Engineer: Which surface does this nanobody cover on its target, a Lar family restriction alleviation protein from Caldilineaceae?

Target: MTEQLVFGSPEANRIAAEIKFMERVDRCPNCGQFAEIDKFVGCPPFTDYNGIPLPGGVYYRLGCRECRLWGDWAEDRSDAALVWSMTVETWWELNGERLNLEPPEEENGL

Starting binder: QVQLQESGGGLVQPGGSLRLSCAASGTASIKYGMGWYRQAPGKERELVASIIGRGLKFYAESVEGRFTISRDNVKNTLYLQMNSLKPEDTAMYYCRDLVTKSWGQGTQVTVSS

The two are predicted to dock like this:
Amino acid sequence: MTEQLVFGSPEANRIAAEIKFMERVDRCPNCGQFAEIDKFVGCPPFTDYNGIPLPGGVYYRLGCRECRLWGDWAEDRSDAALVWSMTVETWWELNGERLNLEPPEEENGL
Amino acid sequence: QVQLQESGGGLVQPGGSLRLSCAASGTASIKYGMGWYRQAPGKERELVASIIGRGLKFYAESVEGRFTISRDNVKNTLYLQMNSLKPEDTAMYYCRDLVTKSWGQGTQVTVSS
């Protein structure tokens, strides 16, 4: 017996929304692959860069596992995407001309 | 709306240090991402350092190990600690809010004998 998603069901809608979300985030600027989302739950073993412990909870980040390039941890997926977008922009500003690369065109030409 | 005011620039000898400040008002975007940029005469404005998210820092290769970006969320202030300054660090330095893309007015740093 094959389990199928019902078109328009709550589960199918959540899956479609997640796919659209991940398709809209920047690709890894170093290798061009789609970003991955990473999740941490619990008391984090990491501090901020000033050495201040972060509170326990749920954190998300986007990045590229292959290139070890990650946006910082954030409290939800939207903030993680914002942080990743700024990280990707920063990477291009620091590396694009040095490496003689052009950033990929986004759907809005931004 | 974000308003940014840089300070702390000046004239310093090679090998010296300066600490730049950028006071921000308005949006909570200092929480998400800020950057320091510089523009030397006859050159394009370039990224020097950025601080993103809860504290992820990036530096241009030319300043790594010498400059430190930081921020104080209570004072809503961005900092750039510049050590071991070289003549090639001479430029107008600007802070930028990476969410709103707003710029400050700049502060001049001159490294000269």
């Amino acid at each position: 017996m094959t389990e199928q998603l019902v078109f328009g069901s709550p589960e199918a809608n959540r899956i479609a929304a997640e796919i659209k979300f991940m398709e809209r985030v920047d690709r890894c600027p170093n290798c061009g692959q789609f970003a991955e989302i990473d999740k941490f739950v619990g008391c984090p073993p990491f501090t901020d860069y000033n050495g201040i412990p972060l509170p326990g909870g749920v954190y998300y980040r986007l990045g590229c596992r292959e290139c070890r390039l990650w946006g910082d941890w954030a409290e939800d997926r939207s903030d993680a995407a914002l942080v990743w977008s700024m990280t990707v922009e920063t990477w291009w500003e620091l590396n694009g001309e040095r490496l003689n690369l052009e950033p990929p065109e986004e759907e809005n030409g931004l | 709306q974000v308003q940014l005011q840089e300070s702390g620039g000046g004239l310093v000898q090679p090998g010296g240090s300066l600490r730049l400040s950028c006071a921000a008002s308005g949006t909570a975007s200092i929480k998400y991402g800020m950057g320091w940029y510089r523009q030397a005469p006859g050159k394009e404005r370039e990224l020097v350092a950025s601080i993103i998210g809860r504290g992820l820092k990036f530096y241009a290769e030319s300043v790594e190990g010498r400059f430190t970006i930081s921020r104080d969320n209570v004072k809503n202030t961005l900092y750039l600690q510049m050590n071991s300054l070289k003549p090639e660090d001479t430029a107008m330095y600007y802070c930028r809010d990476l969410v709103t893309k707003s710029w400050g007015q700049g502060t001049q740093v001159t490294v000269s004998s």

Analyst: It covers a helical face, from target Asp79 to Leu94, and loops around target Tyr49 and Asp72. Numbering is sequential along each chain, not an antibody scheme. All structures and binding effects here are computed, not measured.

Engineer: Is the binder's Y32R variant poorer than the start, our first baseline?

Analyst: Yes, it is predicted to be poorer. In CDR1, Tyr32 hydrogen-bonds to target Asp79 and rests against it and Leu82. Arginine forms a salt bridge with Asp79 but stops packing against it, so the ring may matter more than charge.

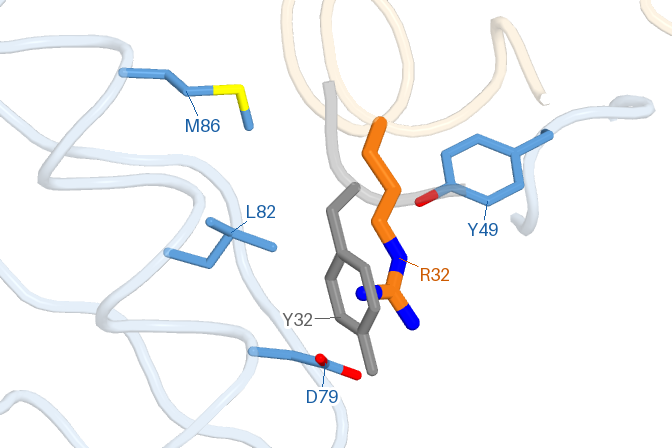
Y32R near target Asp79 and Leu82, with the old side chain gray, the new orange and target residues blue. Only one of the repeated predictions is pictured each time, with dashes for its possible hydrogen bonds; the text goes by what most predictions agree on, which may be fewer bonds.

Engineer: Does L56F with L98P lose or gain affinity?

Analyst: It loses much of its predicted affinity. Binder Leu56 lies against target Gly71 and Asp72, and binder Leu98 against target Met86. The variant cannot be placed reliably, leaving the cause unresolved.

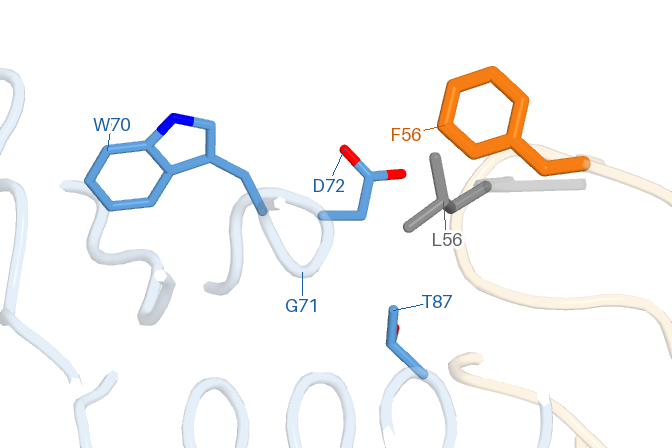
L56F beside target Trp70, Gly71 and Asp72.

Engineer: How does G55Y with L56H compare with the baseline?

Analyst: It matches closely in modelled affinity. Tyr55 adds packing against target Tyr49, and His56 a hydrogen bond to target Trp70's backbone, without evident benefit. Neither is kept.

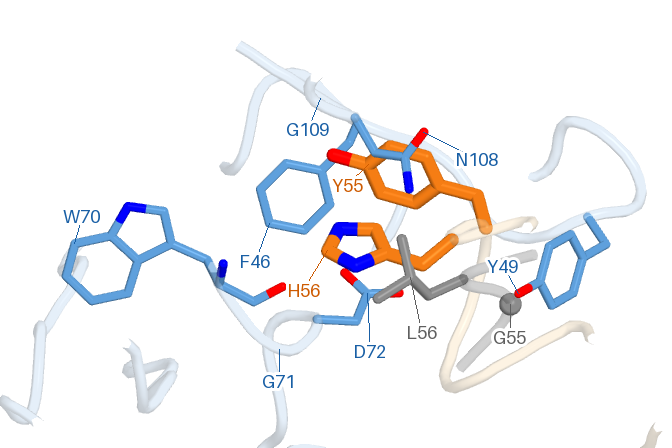
G55Y and L56H near target Tyr49, Trp70 and Asp72.

Engineer: Does G33V with L56H leave affinity intact?

Analyst: No, predicted affinity drops sharply, and no dependable complex emerges. Binder Gly33 only grazes target Met86. Since His56 is tolerated in the previous round, crowding by valine is the likelier cause.

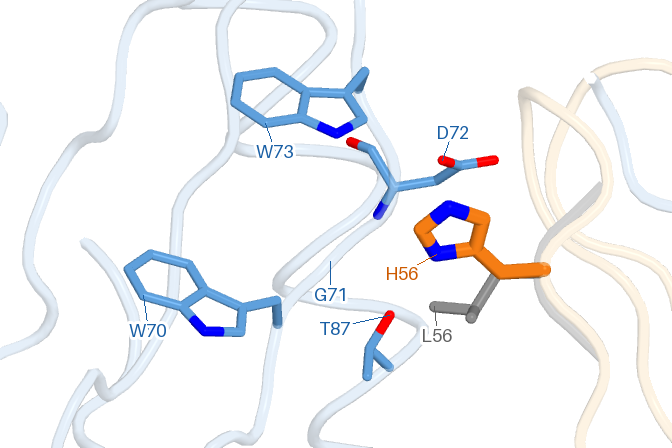
L56H overlaid on the baseline's pose, near target Gly71 and Asp72.

Engineer: How does G53L affect recognition of the target?

Analyst: Predicted recognition is essentially the same, so the baseline stays. Glycine skims target Asp72 and Val83, while leucine settles against both and Ala74. There seems to be room here, though filling it brings no clear gain.

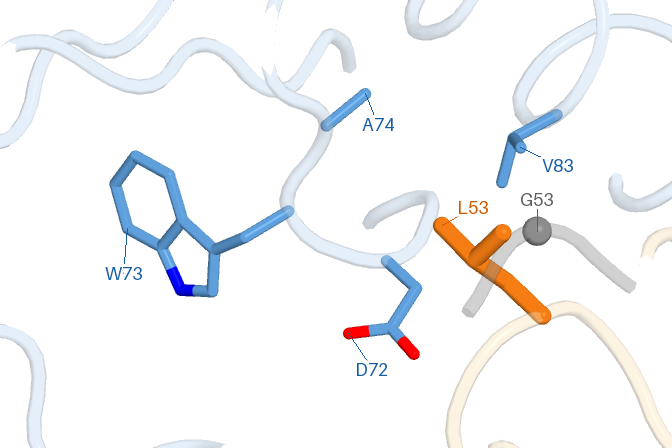
G53L beside target Asp72, Ala74 and Val83.

Engineer: Is the I52Y variant a poorer binder?

Analyst: Yes, far poorer in the prediction. Binder Ile52 sits against target Val83 and Met86. With tyrosine the binding position becomes uncertain, perhaps because the ring fits this hydrophobic patch badly.

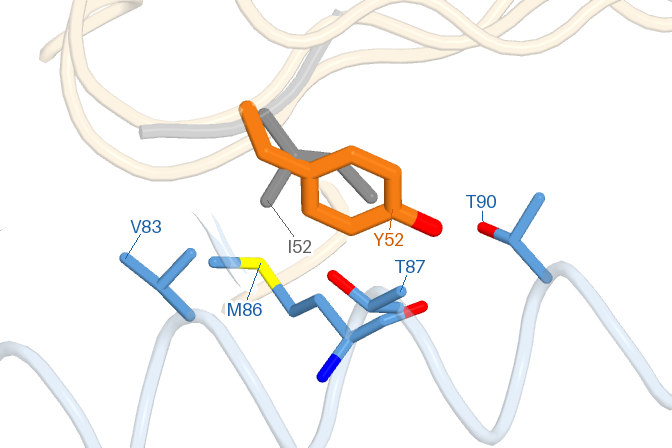
I52Y overlaid on the baseline's pose, near target Val83 and Met86.

Engineer: Does G55H lose or gain affinity?

Analyst: It gains predicted affinity and becomes the baseline. Histidine keeps glycine's backbone hydrogen bond to target Asp72, adds bonds to Asp72 and the backbone of target Thr47, and packs against both and Phe46. Its compact polar ring probably helps by bridging two target loops.

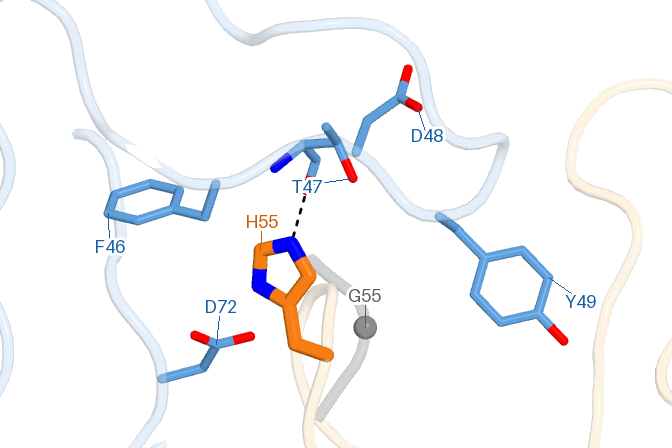
G55H among target Phe46, Thr47 and Asp72.

Engineer: How does I52D compare with that baseline?

Analyst: It falls far short in computed affinity, with no trustworthy placement. Aspartate probably puts a charge where target Val83 and Met86 favor isoleucine's hydrocarbon.

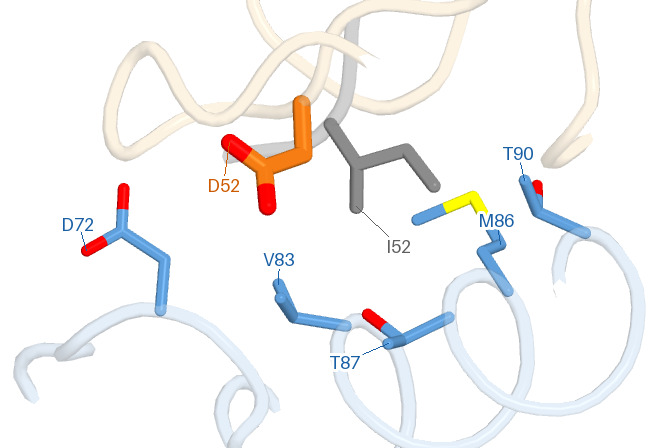
I52D overlaid on the baseline's pose, near target Val83 and Met86.

Engineer: Does S50T with G53L leave affinity unchanged?

Analyst: No, predicted affinity increases, and both replacements are kept. Thr50 retains serine's hydrogen bond to target Thr90 and adds packing there, while Leu53 again covers target Asp72, Ala74 and Val83. Binder Arg54 loses its salt bridge to target Glu75. Leucine alone is neutral on the earlier baseline, so the gain may come from threonine or the combination.

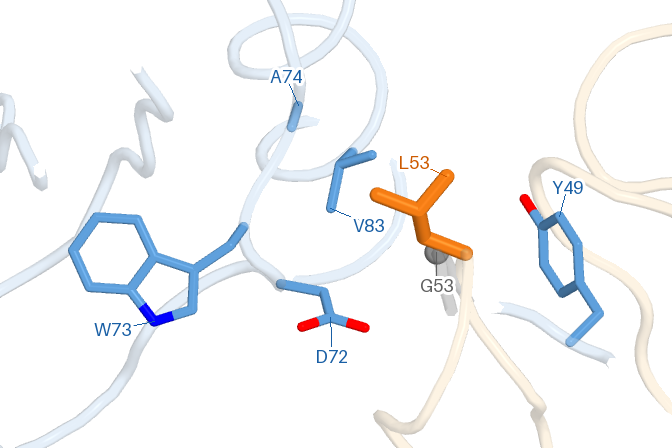
G53L near target Asp72, Ala74 and Val83.

Engineer: What does I52T with L56F do to recognition?

Analyst: Predicted recognition suffers badly. Binder Ile52 now touches target Thr87 as well as Val83 and Met86, and threonine offers less hydrophobic surface. Without a reliable structure, though, Phe56 is also suspect.

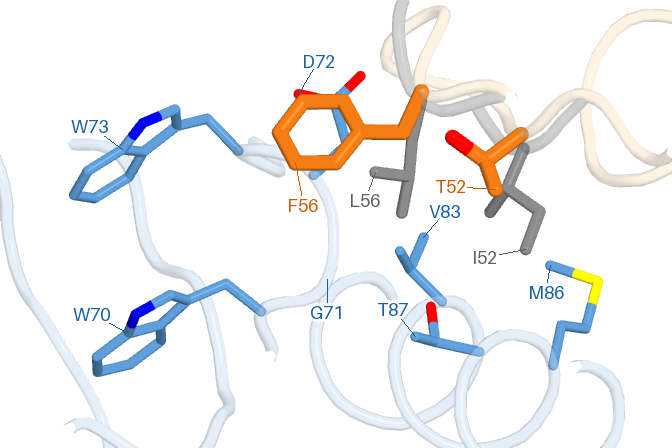
I52T and L56F overlaid on the baseline's pose, near target Gly71, Val83 and Met86.

Engineer: Does H55G with F58I make a poorer binder?

Analyst: Yes, it is expected to be much poorer. Glycine gives up histidine's hydrogen bonds to target Thr47 and Asp72. Binder Phe58 spans target Leu69, Thr87 and Thr90, whereas isoleucine reaches only Thr90. Both losses plausibly contribute.

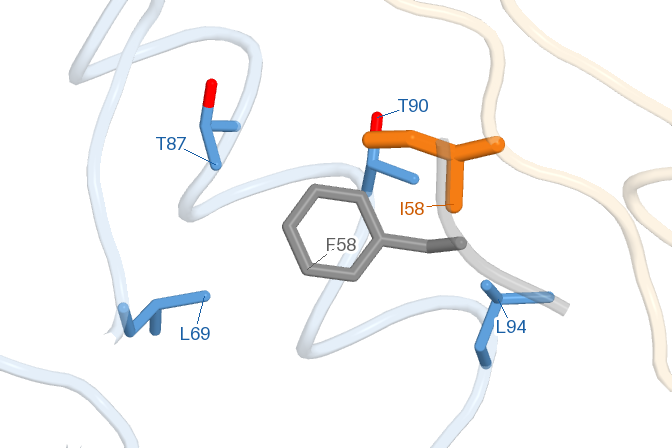
F58I near target Leu69, Thr87 and Thr90.

Engineer: Does G33A with R54P lose or gain affinity?

Analyst: It loses heavily in the prediction, and its placement is uncertain. Binder Arg54 hydrogen-bonds to target Asp72 and Trp73. Proline might distort this part of CDR2, or alanine might crowd the space by target Met86.

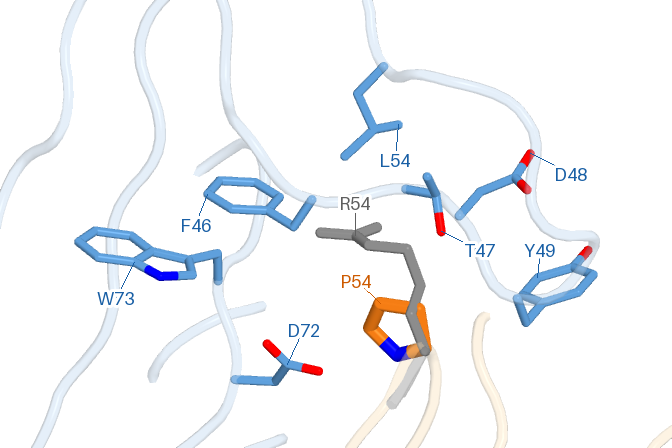
R54P near target Leu54, Asp72 and Trp73.

Engineer: How does I52W with L53D compare with the baseline?

Analyst: Its modelled affinity falls far short. Trp52 keeps isoleucine's partners and adds target Tyr49 and Asp72, but Asp53 loses leucine's packing. Binder Thr50 and Phe58 also lose contacts with target Thr90, suggesting a disturbed fit along the helix.

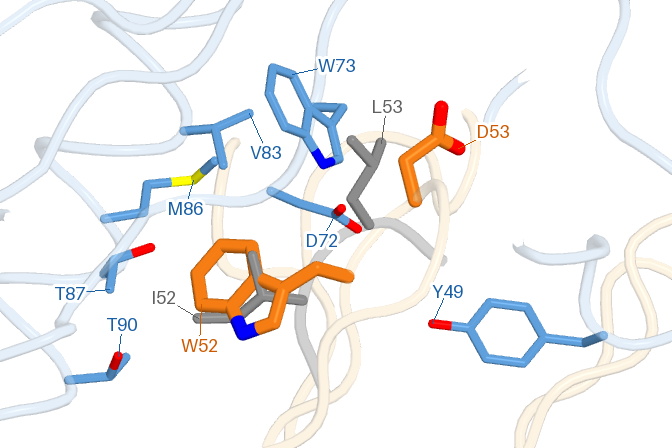
I52W and L53D near target Tyr49, Asp72 and Val83.

Engineer: Does R96P leave affinity intact?

Analyst: No, predicted affinity drops. In CDR3, Arg96 forms salt bridges with target Glu89 and Glu93, while proline makes no lasting contact. Binder Leu98 also leaves target Met86, so both charge and loop shape may matter.

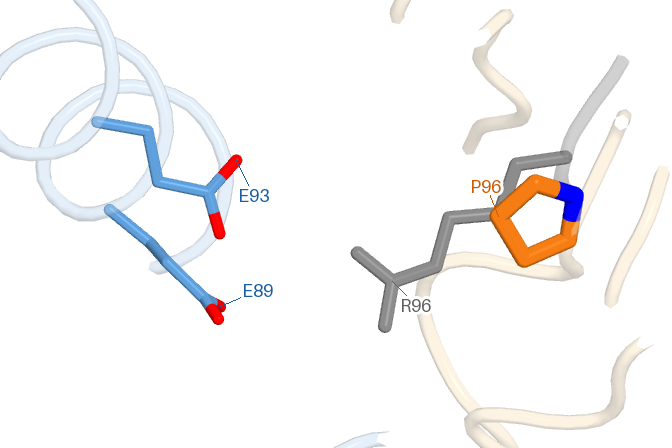
R96P near target Glu89 and Glu93.

Engineer: How does L53D with Y59M affect recognition?

Analyst: Computed recognition suffers greatly. Asp53 gains a hydrogen bond to target Tyr49, but loses leucine's contact with target Ala74 and brings a negative charge beside target Asp72. Binder position 59 only brushes target Leu94 either way, so repulsion is plausible, though not isolated.

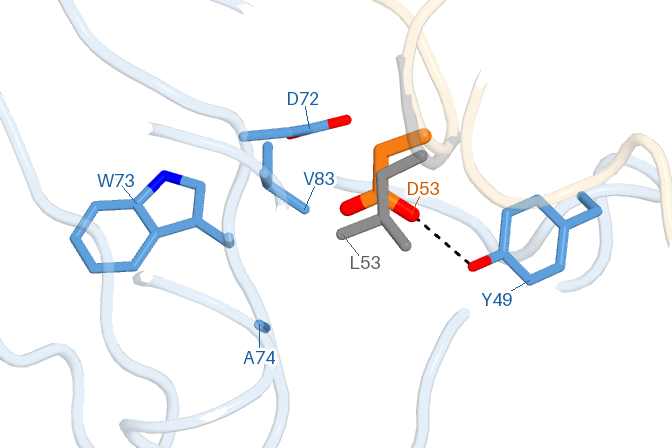
L53D near target Tyr49, Asp72 and Ala74.

Engineer: Does R54Y with L98M make a poorer binder?

Analyst: No, it is predicted to be better, and both join the baseline. Tyr54 keeps arginine's contact with target Leu54, and trades packing against target Asp48 and a hydrogen bond to Trp73 for packing against the aromatic Phe46 and Trp73. Met98 retains target Met86 and also reaches Glu89. Either could outweigh the hydrogen bonds lost between binder His55 and target Thr47.

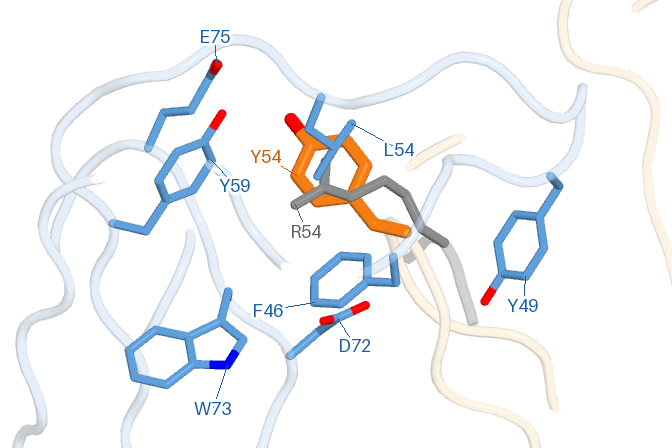
R54Y among target Phe46, Leu54 and Trp73.

Engineer: Does Y54R with H55Y lose or gain affinity?

Analyst: A large loss is predicted. Arg54 gives up the packing against target Phe46 and Trp73. Tyr55 hydrogen-bonds to target Thr47 but lacks histidine's side-chain bond to target Asp72. Their shares cannot be separated.

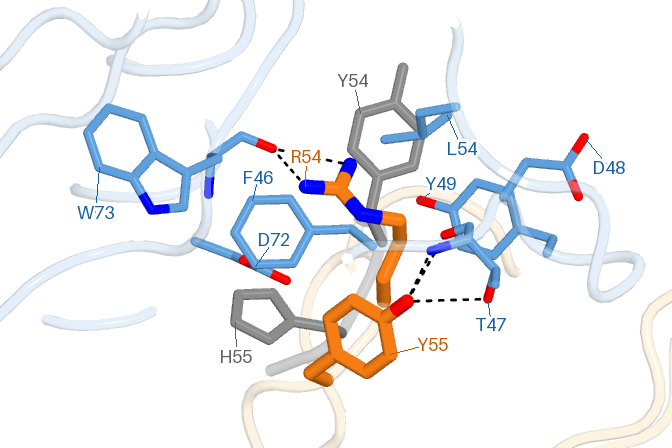
Y54R and H55Y near target Phe46, Asp72 and Trp73.

Engineer: How does G33R with L56F compare with the baseline?

Analyst: It falls far short in expected affinity, with no credible arrangement to inspect. Both replacements add bulk, Arg33 near target Met86 and Phe56 where leucine meets target Gly71 and Asp72. Either might not fit.

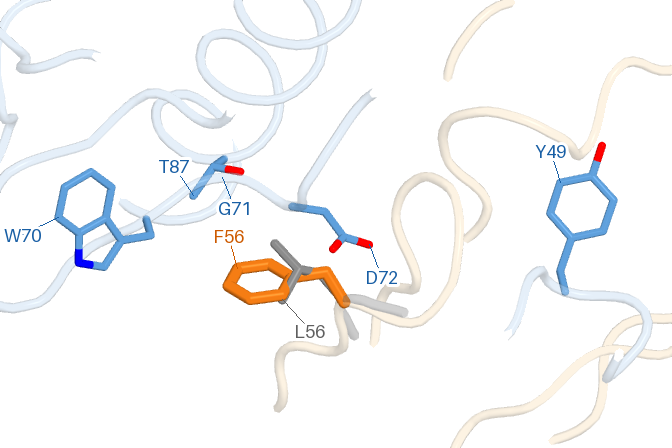
L56F near target Tyr49, Gly71 and Asp72.

Engineer: Does L53I with H55Y leave affinity intact?

Analyst: No, predicted affinity drops steeply. Ile53 misses leucine's contact with target Ala74, and Tyr55 loses histidine's backbone bond to target Tyr49 and side-chain bond to target Asp72. Even similar side chains may fit this loop differently.

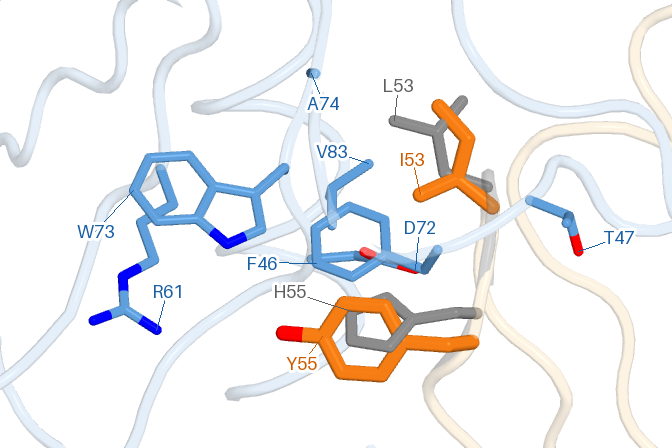
H55Y and L53I near target Phe46, Asp72 and Ala74.

Engineer: Which design is best overall?

Analyst: The one carrying S50T, G53L, R54Y, G55H and L98M, predicted to bind far better than the start.

Final binder: QVQLQESGGGLVQPGGSLRLSCAASGTASIKYGMGWYRQAPGKERELVATIILYHLKFYAESVEGRFTISRDNVKNTLYLQMNSLKPEDTAMYYCRDMVTKSWGQGTQVTVSS

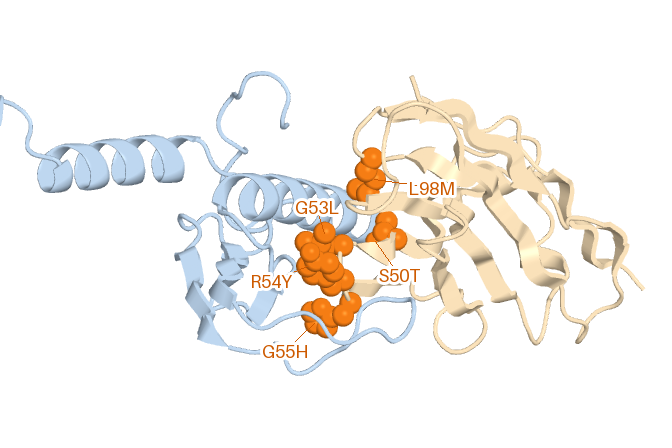
The final complex, target pale blue and binder pale orange, with side chains that differ from the start as orange spheres.

Engineer: What does this target want from a binder?

Analyst: The predictions favor an interface carried mainly by CDR2. Against the target's loops, they favor binder His55 hydrogen-bonding to target Asp72, an aromatic Tyr54 against target Phe46 and Trp73, and a hydrophobic Leu53 reaching target Ala74. Along the helix, they favor binder Tyr32 by target Asp79, an aliphatic Ile52 against target Val83 and Met86, and binder Thr50 and Phe58 at target Thr90. CDR3 supplies a positive Arg96 by target Glu89 and a flexible, hydrophobic Met98 by target Met86. Support for binder positions 50, 53, 54, 58 and 98 comes from paired replacements.

The predictions disfavor aspartate or tyrosine at binder position 52, arginine at 32 and proline at 96. Less certainly, since they appear only in pairs, they also disfavor aspartate at 53, phenylalanine at 56, proline at 54 or 98, and enlarging Gly33.